# Substitutions in a nanobody designed against a ribonuclease P protein

An arginine, flanked by a proline and a glycine in a loop, marked the site on the target, the protein component of ribonuclease P from Phycisphaerae. The site also took in a helix and a proline-rich, charged tail. All structures were computed, and every effect on binding was judged from a predicted interface rather than measured.

Target sequence: MRVRNAPGFRAAYDAGVSVRTGPLVVYACPAPPGVVDGPRLGLSVPRRVGNAVRRNRVKRRLREAFRLERPDLPRGYDLVVNVRPHVPLTVPEYRQRLMRAAETLDQRWTKRLRAREPDEPSEPDGRPGR

Starting nanobody, numbered sequentially along the chain: QVQLQESGGGLVQAGGSLTLSCAVSGLRFSIKAMGWFRQAPGKEREFVAAINNIFGSTYYTDSVKGRFTISRDNAKNTVFLQMNSLKPEDTAVYYCAASNSVYFGGVYSESAYNYWGQGTQVTVSS

Backbone model:
Amino acid sequence: MRVRNAPGFRAAYDAGVSVRTGPLVVYACPAPPGVVDGPRLGLSVPRRVGNAVRRNRVKRRLREAFRLERPDLPRGYDLVVNVRPHVPLTVPEYRQRLMRAAETLDQRWTKRLRAREPDEPSEPDGRPGR
Amino acid sequence: QVQLQESGGGLVQAGGSLTLSCAVSGLRFSIKAMGWFRQAPGKEREFVAAINNIFGSTYYTDSVKGRFTISRDNAKNTVFLQMNSLKPEDTAVYYCAASNSVYFGGVYSESAYNYWGQGTQVTVSS
């Protein structure tokens, strides 16, 4: 489950909610209306992280970490991970960092949504209310 | 592992009342919405009621409006369905559902919920 197109990445970036956990900067943005099969993962592993072999190792391990944790992650927003230079971590270490970030992001988004209490009742279905 | 446990079902005379409850355990992320669905014999499961835990908004299918009230405990891991003026047509297995997600779609679809209980039987006799 991957966020692959530029609009998906830009939406997560533009939302501005991020958590740094070691070498990872994790962004969350609510998924587009009607998308309920999430979460999806986008990765940005820039060249400064290392050569192609190192970058591919990081990508592979992060994707595996995400796959293993996905059943327990909240659906309804996508995760975008921007990777900073580091010595590649193990899959368990990436799992731990992803989940710590996800917990913090979930708390922040929930708090942010509460602060934006609706001005008037929304229709119950199909309509973006926030 | 997240688990939902319904209770409060049973047999009741038409015009009577029942209160269903649903407790959620094993949470890792907060529950953003909770709801009730029901399945009558020979029919597809249908939406009954939901509560959005972020805003407190409540939602009901038309056939139960004014008779059923969904609420939650201040501890926020338990939801209740107060069912008044029960009719034989309300006879069904009632399922609790919960979502750990922020949704923009709505609370009426089964796909909005990622956790489900085993169901509790409600039988309304004439």
């Amino acid at each position: 489950m991957r966020v692959r197109n530029a609009p998906g990445f830009r939406a997560a970036y533009d939302a501005g909610v991020s958590v740094r956990t070691g070498p990872l900067v994790v962004y969350a943005c609510p998924a587009p209306p009607g998308v309920v099969d999430g979460p999806r993962l986008g990765l940005s592993v820039p060249r400064r992280v290392g050569n192609a072999v190192r970058r591919n190792r990081v990508k592979r391990r992060l994707r595996e970490a995400f796959r293993l944790e996905r059943p327990d992650l909240p659906r309804g927003y996508d995760l975008v991970v921007n990777v900073r230079p580091h010595v590649p971590l193990t899959v368990p270490e990436y799992r731990q960092r992803l989940m710590r970030a996800a917990e913090t992001l979930d708390q922040r988004w929930t708090k942010r949504l509460r602060a934006r209490e609706p001005d008037e009742p929304s229709e119950p279905d199909g309509r973006p209310g926030r | 592992q997240v688990q939902l446990q319904e209770s409060g079902g049973g047999l009741v005379q038409a015009g009577g009342s029942l209160t269903l409850s649903c407790a959620v355990s094993g949470l890792r992320f907060s529950i953003k919405a909770m709801g009730w669905f029901r399945q009558a014999p020979g029919k597809e499961r249908e939406f009954v009621a939901a509560i959005n835990n972020i805003f407190g908004s409540t939602y009901y299918t038309d056939s139960v409006k004014g008779r059923f009230t969904i609420s939650r405990d201040n501890a926020k891991n338990t939801v209740f369905l107060q069912m008044n003026s029960l009719k034989p047509e309300d006879t069904a297995v009632y399922y609790c559902a919960a979502s750990n997600s922020v949704y923009f779609g709505g609370v009426y679809s089964e796909s909005a919920y990622n956790y489900w209980g085993q169901g509790t039987q409600v039988t309304v006799s004439s």

Initially, the binder's CDR1 lay against the target's helix, with Phe29 packed between helix and loop, while Arg28 and Lys32 formed salt bridges with target Glu103 and Asp106. CDR2 met the helix near target Leu113, and CDR3 met the loop arginine, Arg75. All substitutions below were in the binder.

## Trial 1: Ile108

Isoleucine in place of Tyr108 seemed inconsequential for predicted binding. This CDR3 tyrosine had packed on Pro124 in the target's tail, and isoleucine packed on nearby Gly126 instead, suggesting that the ring was dispensable. The starting design was retained.

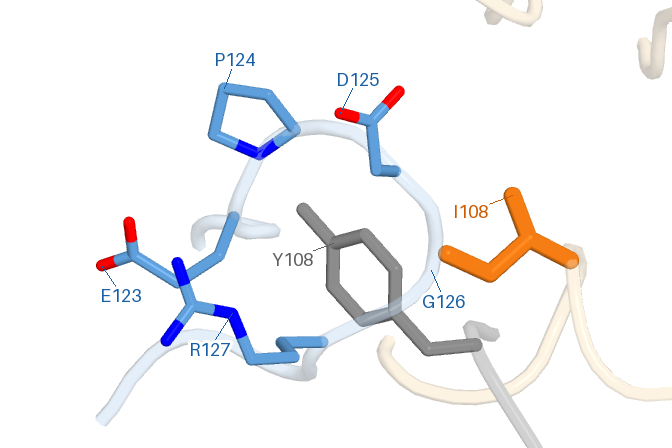
Isoleucine (orange) in place of Tyr108 (gray), with target residues Glu123 to Arg127 (blue). The close-ups each come from a single predicted structure, whose polar contacts are dashed; the text follows the consensus of the predictions, so the two can differ.

## Trial 2: Gly101

The computed verdict on glycine in place of Ser101 was essentially unchanged binding. The CDR3 serine had packed on target Arg75 and hydrogen-bonded to its backbone. Glycine only grazed the loop, and binder Ser111 also lost its bond to Arg75, so neither bond appeared essential here. Serine stayed.

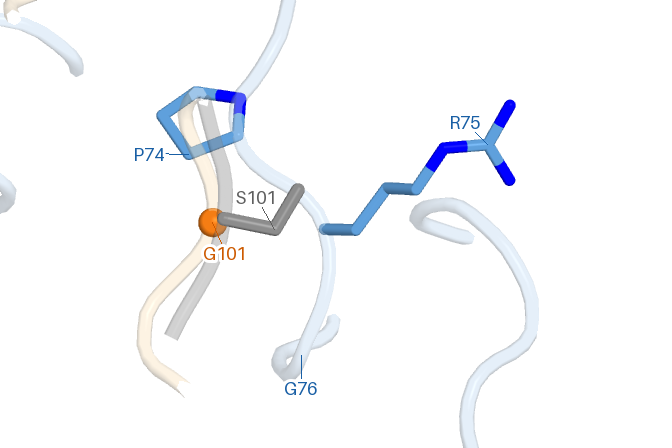
Glycine in place of Ser101, with target Pro74, Arg75 and Gly76.

## Trial 3: Arg32, Gln54, Leu55 and Trp103

Applied together, arginine in place of Lys32, glutamine in place of Ile54, leucine in place of Phe55 and tryptophan in place of Tyr103 disfavored predicted binding. Lys32 had paired with target Asp106, and both CDR2 residues had packed on target Leu113. The variant could not be placed reliably, which left the cause open, and it was dropped.

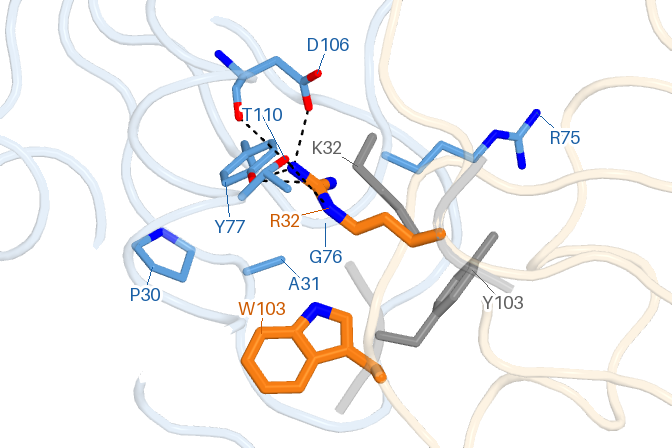
Tryptophan in place of Tyr103 and arginine in place of Lys32, with target residues including Arg75 and Asp106.

## Trial 4: Gly53, Tyr105, Thr107 and Val112

Glycine in place of Asn53, tyrosine in place of Gly105, threonine in place of Val107 and valine in place of Ala112 appeared jointly inconsequential for predicted binding. These CDR2 and CDR3 positions made at most glancing contact before or after, which probably explained their tolerance. None was kept.

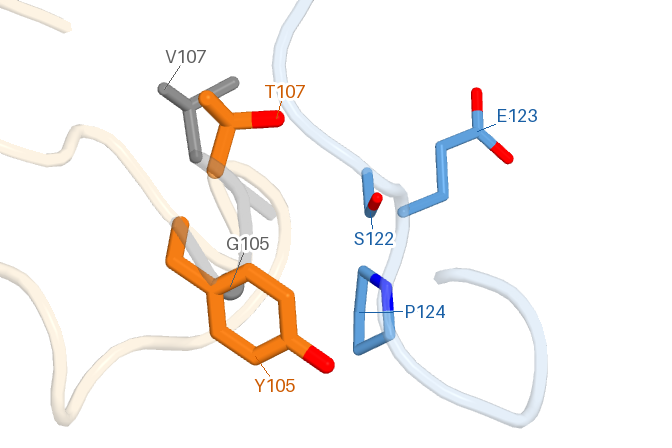
Tyrosine in place of Gly105 and threonine in place of Val107, with target Ser122 to Pro124 and the old binder laid onto the new pose.

## Trial 5: Arg103

For arginine in place of Tyr103, the prediction was reduced binding. The CDR3 tyrosine had no stable contact and the variant had no reliable pose, so contacts did not explain the result. The starting design remained the best design so far.

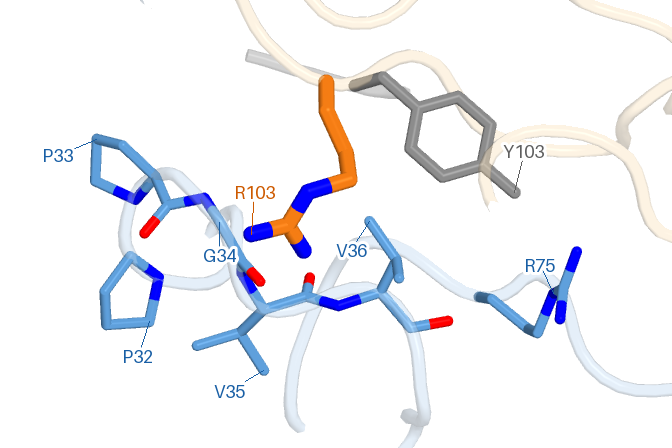
Arginine in place of Tyr103, laid onto the earlier pose, with target Pro32 to Val36 and Arg75.

## Trial 6: Tyr55 and Tyr114

Together, tyrosine in place of Phe55 and tyrosine in place of Asn114 favored predicted binding. In CDR2, Tyr55 kept the packing on target Leu113 and Pro118 and added a hydrogen bond to the Leu113 backbone, a plausible benefit of its hydroxyl. In CDR3, Tyr114 packed on target Arg75, as asparagine had. The pose shifted, bringing binder Tyr103 onto target Pro32. Both substitutions were carried forward, their separate contributions unknown.

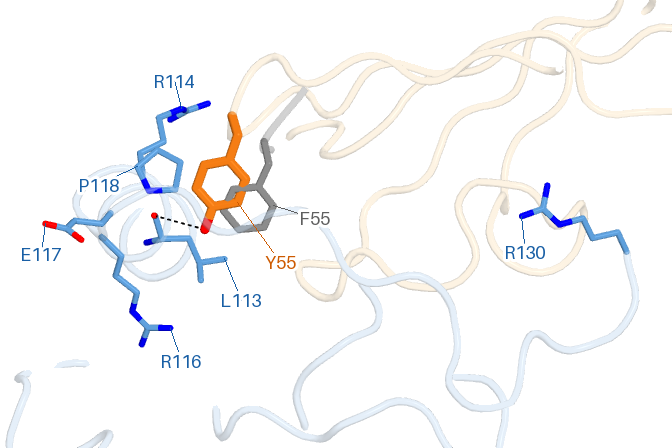
Tyrosine in place of Phe55, with target residues including Leu113 and Pro118.

## Trial 7: Ile30

Isoleucine in place of Ser30 appeared favorable to predicted binding. The CDR1 serine had only brushed the target's helix. Isoleucine packed on target Gln107 and Thr110, and its backbone hydrogen-bonded to Asp106. The larger nonpolar side chain probably filled space that serine had left empty, and it was kept.

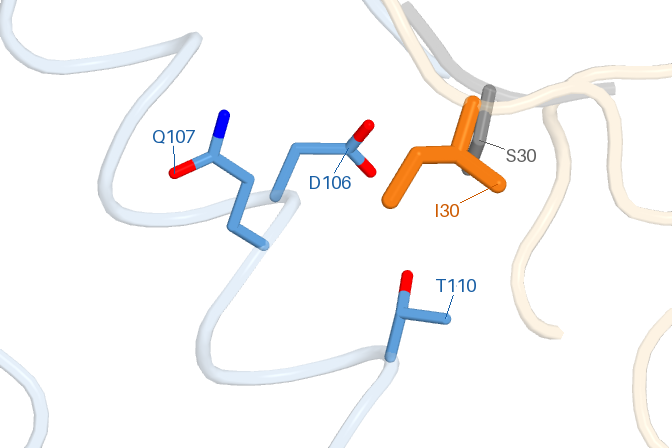
Isoleucine in place of Ser30, with target Asp106, Gln107 and Thr110.

## Trial 8: Thr30, Phe100, Arg104 and Asn114

The computed verdict on threonine in place of Ile30, phenylalanine in place of Asn100, arginine in place of Phe104 and asparagine in place of Tyr114 was reduced binding. Thr30 gained a hydrogen bond to target Asp106 but stopped packing on Gln107, and Arg104 formed a salt bridge with target Glu123. Binder positions 100 and 102 lost their bonds to the target's Arg75 backbone, and Asn114 hardly reached that residue. The new polar contacts apparently did not offset these losses, and the set was discarded.

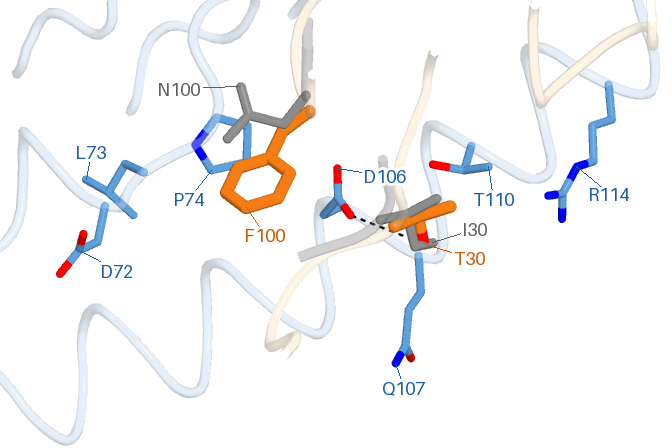
Threonine in place of Ile30 and phenylalanine in place of Asn100, with target residues including Pro74, Asp106 and Thr110.

## Trial 9: Asn101, Ser103, Arg108 and Asp114

Applied to the best design so far, asparagine in place of Ser101, serine in place of Tyr103, arginine in place of Tyr108 and aspartate in place of Tyr114 favored predicted binding. Asp114 exchanged packing on target Arg75 for a salt bridge. Ser103 gave up the tyrosine's packing but hydrogen-bonded to the backbone of target Gly76 as well as Ala31. Asn101 still packed on Arg75, and Arg108 remained peripheral. In the shifted pose, the backbones of binder Asn53 and Ser111 bonded to target Arg114 and Arg75, respectively. Charge pairing and a closer fit may both have helped, and all four were carried forward.

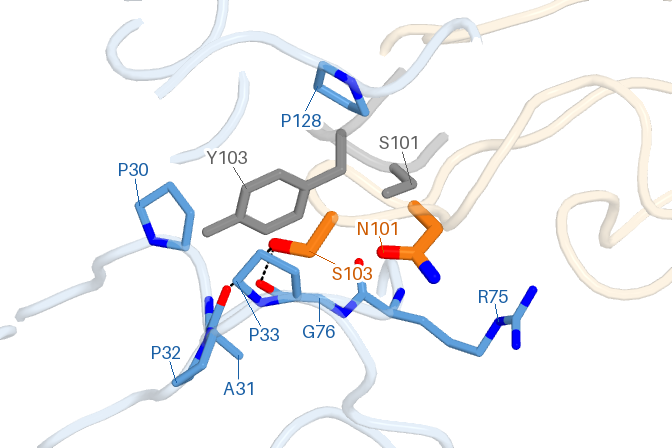
Serine in place of Tyr103 and asparagine in place of Ser101, with target residues including Ala31, Arg75 and Gly76.

## Trial 10: Ile52 and Gln113

Isoleucine in place of Asn52 with glutamine in place of Tyr113 seemed unfavorable to predicted binding. The CDR2 asparagine had hydrogen-bonded to the backbone of target Gly126, which an isoleucine side chain cannot do, while Tyr113 had only skimmed target Arg75. Neither replacement held a contact, and the pose moved, breaking bonds from binder Asn53, Ser103 and Ser111. Neither was kept.

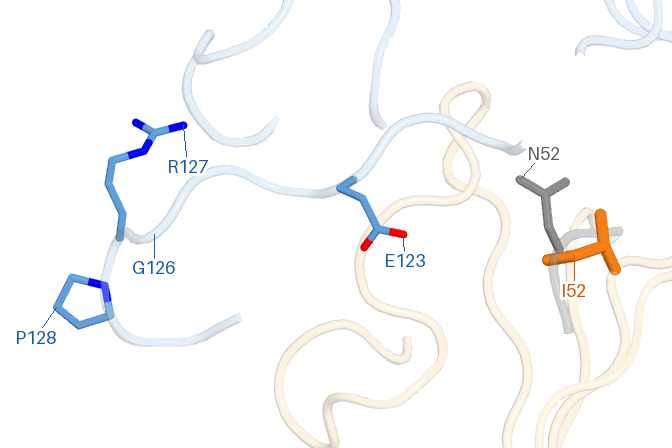
Isoleucine in place of Asn52, with target Glu123 and Gly126 to Pro128.

## Trial 11: Leu103

For leucine in place of Ser103, the prediction was reduced binding. The serine's bonds to the backbone of target Ala31 and Gly76 disappeared, leucine found no stable partner, and the pose shifted. In this setting a small hydroxyl apparently suited the exposed backbone better than a nonpolar group, and serine stayed.

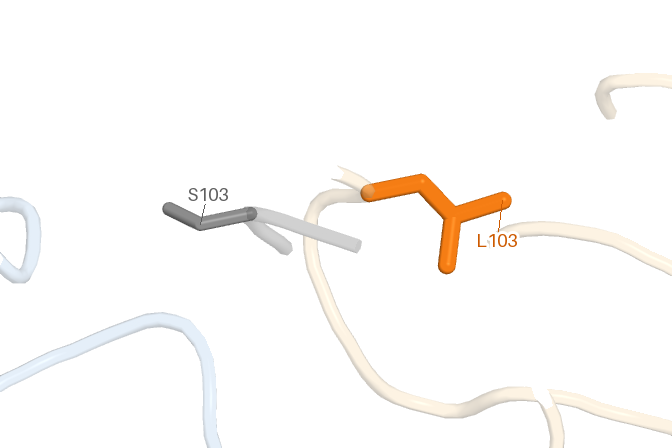
Leucine in place of Ser103, with the old binder laid onto the new pose and no target residue near enough to draw.

## Trial 12: His52, His55, Ile57 and Asn111

Together, histidine in place of Asn52, histidine in place of Tyr55, isoleucine in place of Ser57 and asparagine in place of Ser111 disfavored predicted binding. His55 packed on target Arg114 and Pro118, whereas the tyrosine by now made only light contacts. Positions 57 and 111 changed little. As in trial 10, position 52 lost its bond to target Gly126 and binder Asn53 its bond to Arg114, hinting at a role for Asn52 without isolating it. The set was dropped.

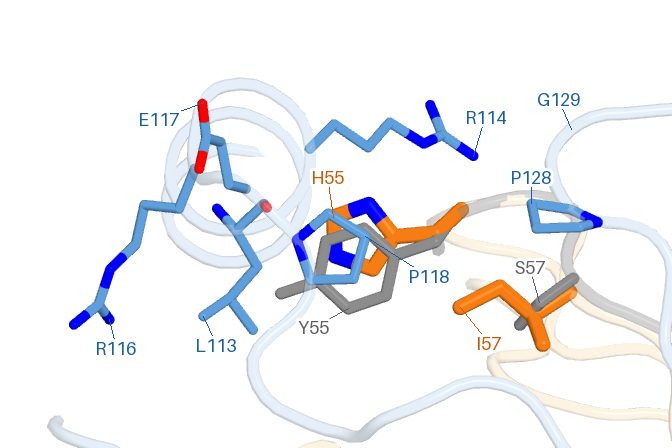
Histidine in place of Tyr55 and isoleucine in place of Ser57, with target residues including Arg114 and Pro118.

## Trial 13: Thr30, Arg100, Asp103 and Asn114

Threonine in place of Ile30, arginine in place of Asn100, aspartate in place of Ser103 and asparagine in place of Asp114 appeared jointly unfavorable to predicted binding. Arg100 added hydrogen bonds to the target's backbone from Pro71 to Leu73. However, Thr30 again lost packing on target Gln107, Asp103 lacked the serine's bonds, and neutral Asn114 gave up the salt bridge with target Arg75. Any of these losses could have contributed, and nothing was kept.

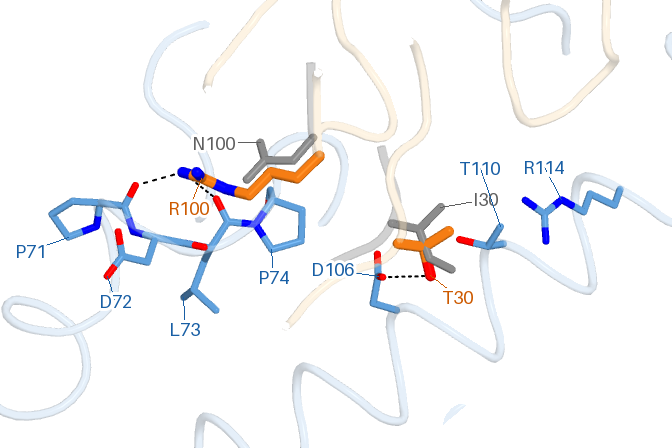
Arginine in place of Asn100 and threonine in place of Ile30, with target residues including Pro71 to Pro74 and Asp106.

## Trial 14: Thr30 and Gly55

The computed verdict on threonine in place of Ile30 with glycine in place of Tyr55 was greatly reduced binding. Thr30 behaved as before, Gly55 only brushed target Pro118, and the pose shifted. The tyrosine's light contacts along the helix end and tail did not readily explain so large a loss, although glycine may have loosened CDR2. The pair was discarded.

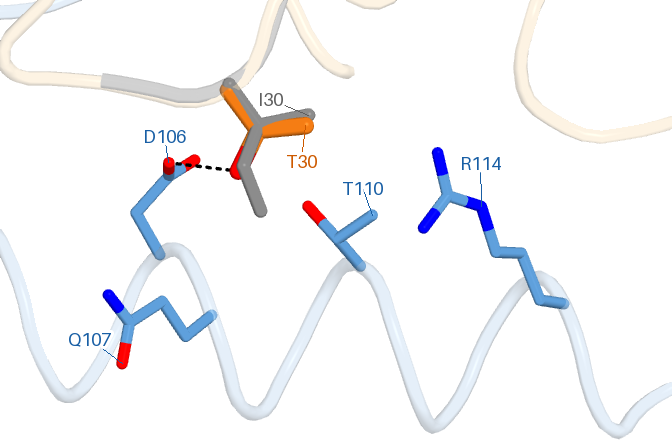
Threonine in place of Ile30, with target Asp106, Gln107, Thr110 and Arg114.

## Trial 15: Pro29, Leu56, Asn59 and Asn103

Applied together, proline in place of Phe29, leucine in place of Gly56, asparagine in place of Tyr59 and asparagine in place of Ser103 strongly disfavored predicted binding. Phe29 had nestled among target Leu73, Pro74, Met99 and Ala102, whereas proline packed only on Pro74. The pose shifted, and binder Ile30 lost its bond to target Asp106. Asn59 forfeited packing on target Pro124 and Gly126, Leu56 stayed peripheral, and Asn103 preserved the serine's bonds. Losing the two aromatic rings was the likeliest cause, and none of the four was kept.

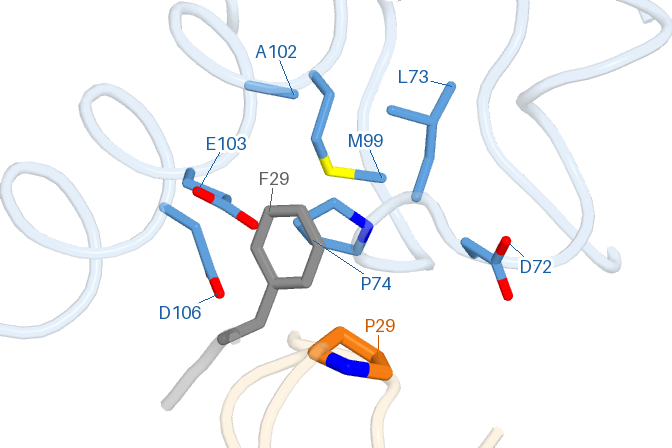
Proline in place of Phe29, with target residues including Leu73, Pro74, Met99 and Ala102.

## Trial 16: Thr109

Threonine in place of Ser109 seemed inconsequential for predicted binding. Neither residue at this CDR3 position held a contact, so the extra methyl group presumably had nothing to meet. Serine was retained.

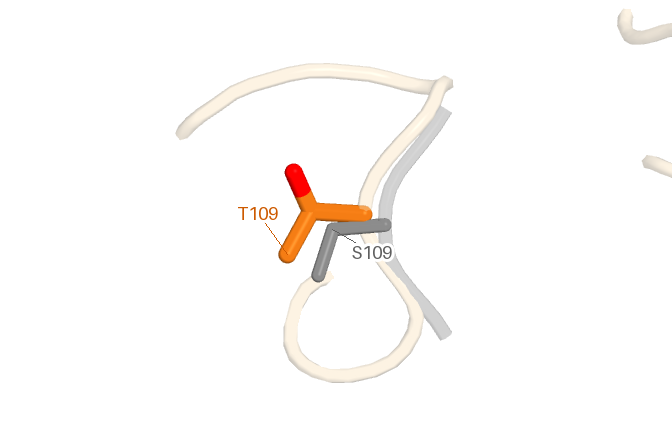
Threonine in place of Ser109, with no target residue near enough to draw.

## Trial 17: Glu103

For glutamate in place of Ser103, the prediction was reduced binding. Glutamate lost the bonds to target Ala31 and Gly76, the pose moved, and binder Asn53 released target Arg114. A carboxylate cannot donate hydrogen bonds to backbone carbonyls, which may have accounted for the loss. Serine stayed.

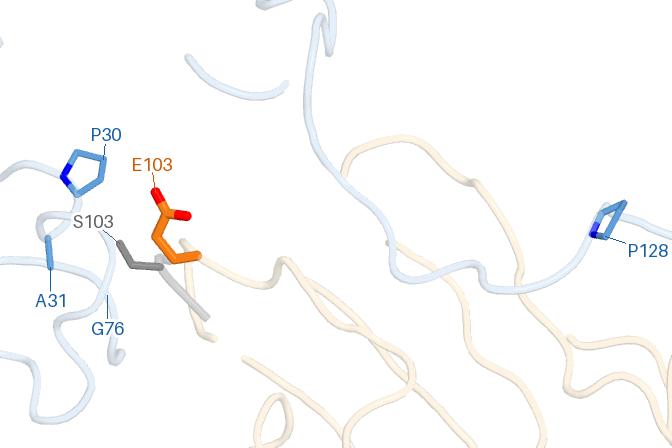
Glutamate in place of Ser103, with target Pro30, Ala31, Gly76 and Pro128.

## The final design and the target's preferences

The best design overall came from trial 9 and carried Ile30, Tyr55, Asn101, Ser103, Arg108 and Asp114. Its interface was modelled with confidence, and its predicted binding far exceeded that of the starting design.

Final sequence: QVQLQESGGGLVQAGGSLTLSCAVSGLRFIIKAMGWFRQAPGKEREFVAAINNIYGSTYYTDSVKGRFTISRDNAKNTVFLQMNSLKPEDTAVYYCAASNNVSFGGVRSESAYDYWGQGTQVTVSS

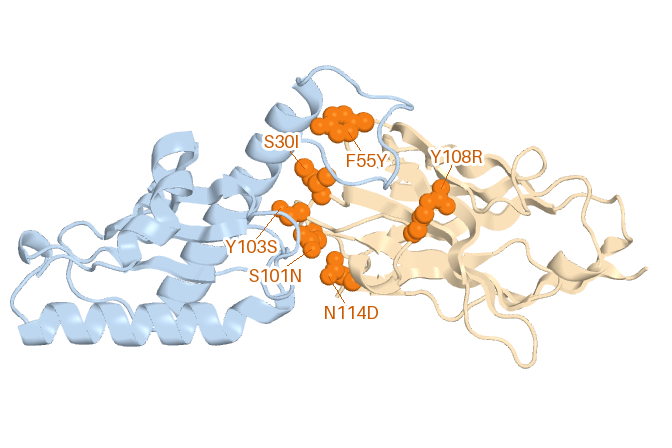
The final complex, with the target in pale blue, the binder in pale orange and side chains that differ from the start as orange spheres.

Along the target's helix, the predictions favored nonpolar packing in CDR1 from Ile30 and, probably, aromatic Phe29, flanked by positive Arg28 and Lys32 facing target Glu103 and Asp106. At the target's loop, they favored a small hydrogen-bond donor at binder position 103 and an acid at 114 opposite target Arg75, with binder Val102 packed against the loop and bonded to its backbone. In CDR2, the favored design had polar Asn52 and aromatic Tyr59 against the tail, and a tyrosine at 55. Of these choices, only Ile30 and Ser103 were supported by single substitutions.

Binder positions 101, 108 and 109 tolerated the single changes tried. The predictions argued against leucine, glutamate or arginine at 103 and, less directly, against removing the rings at 29, 55 and 59 or trading established contacts for new polar ones.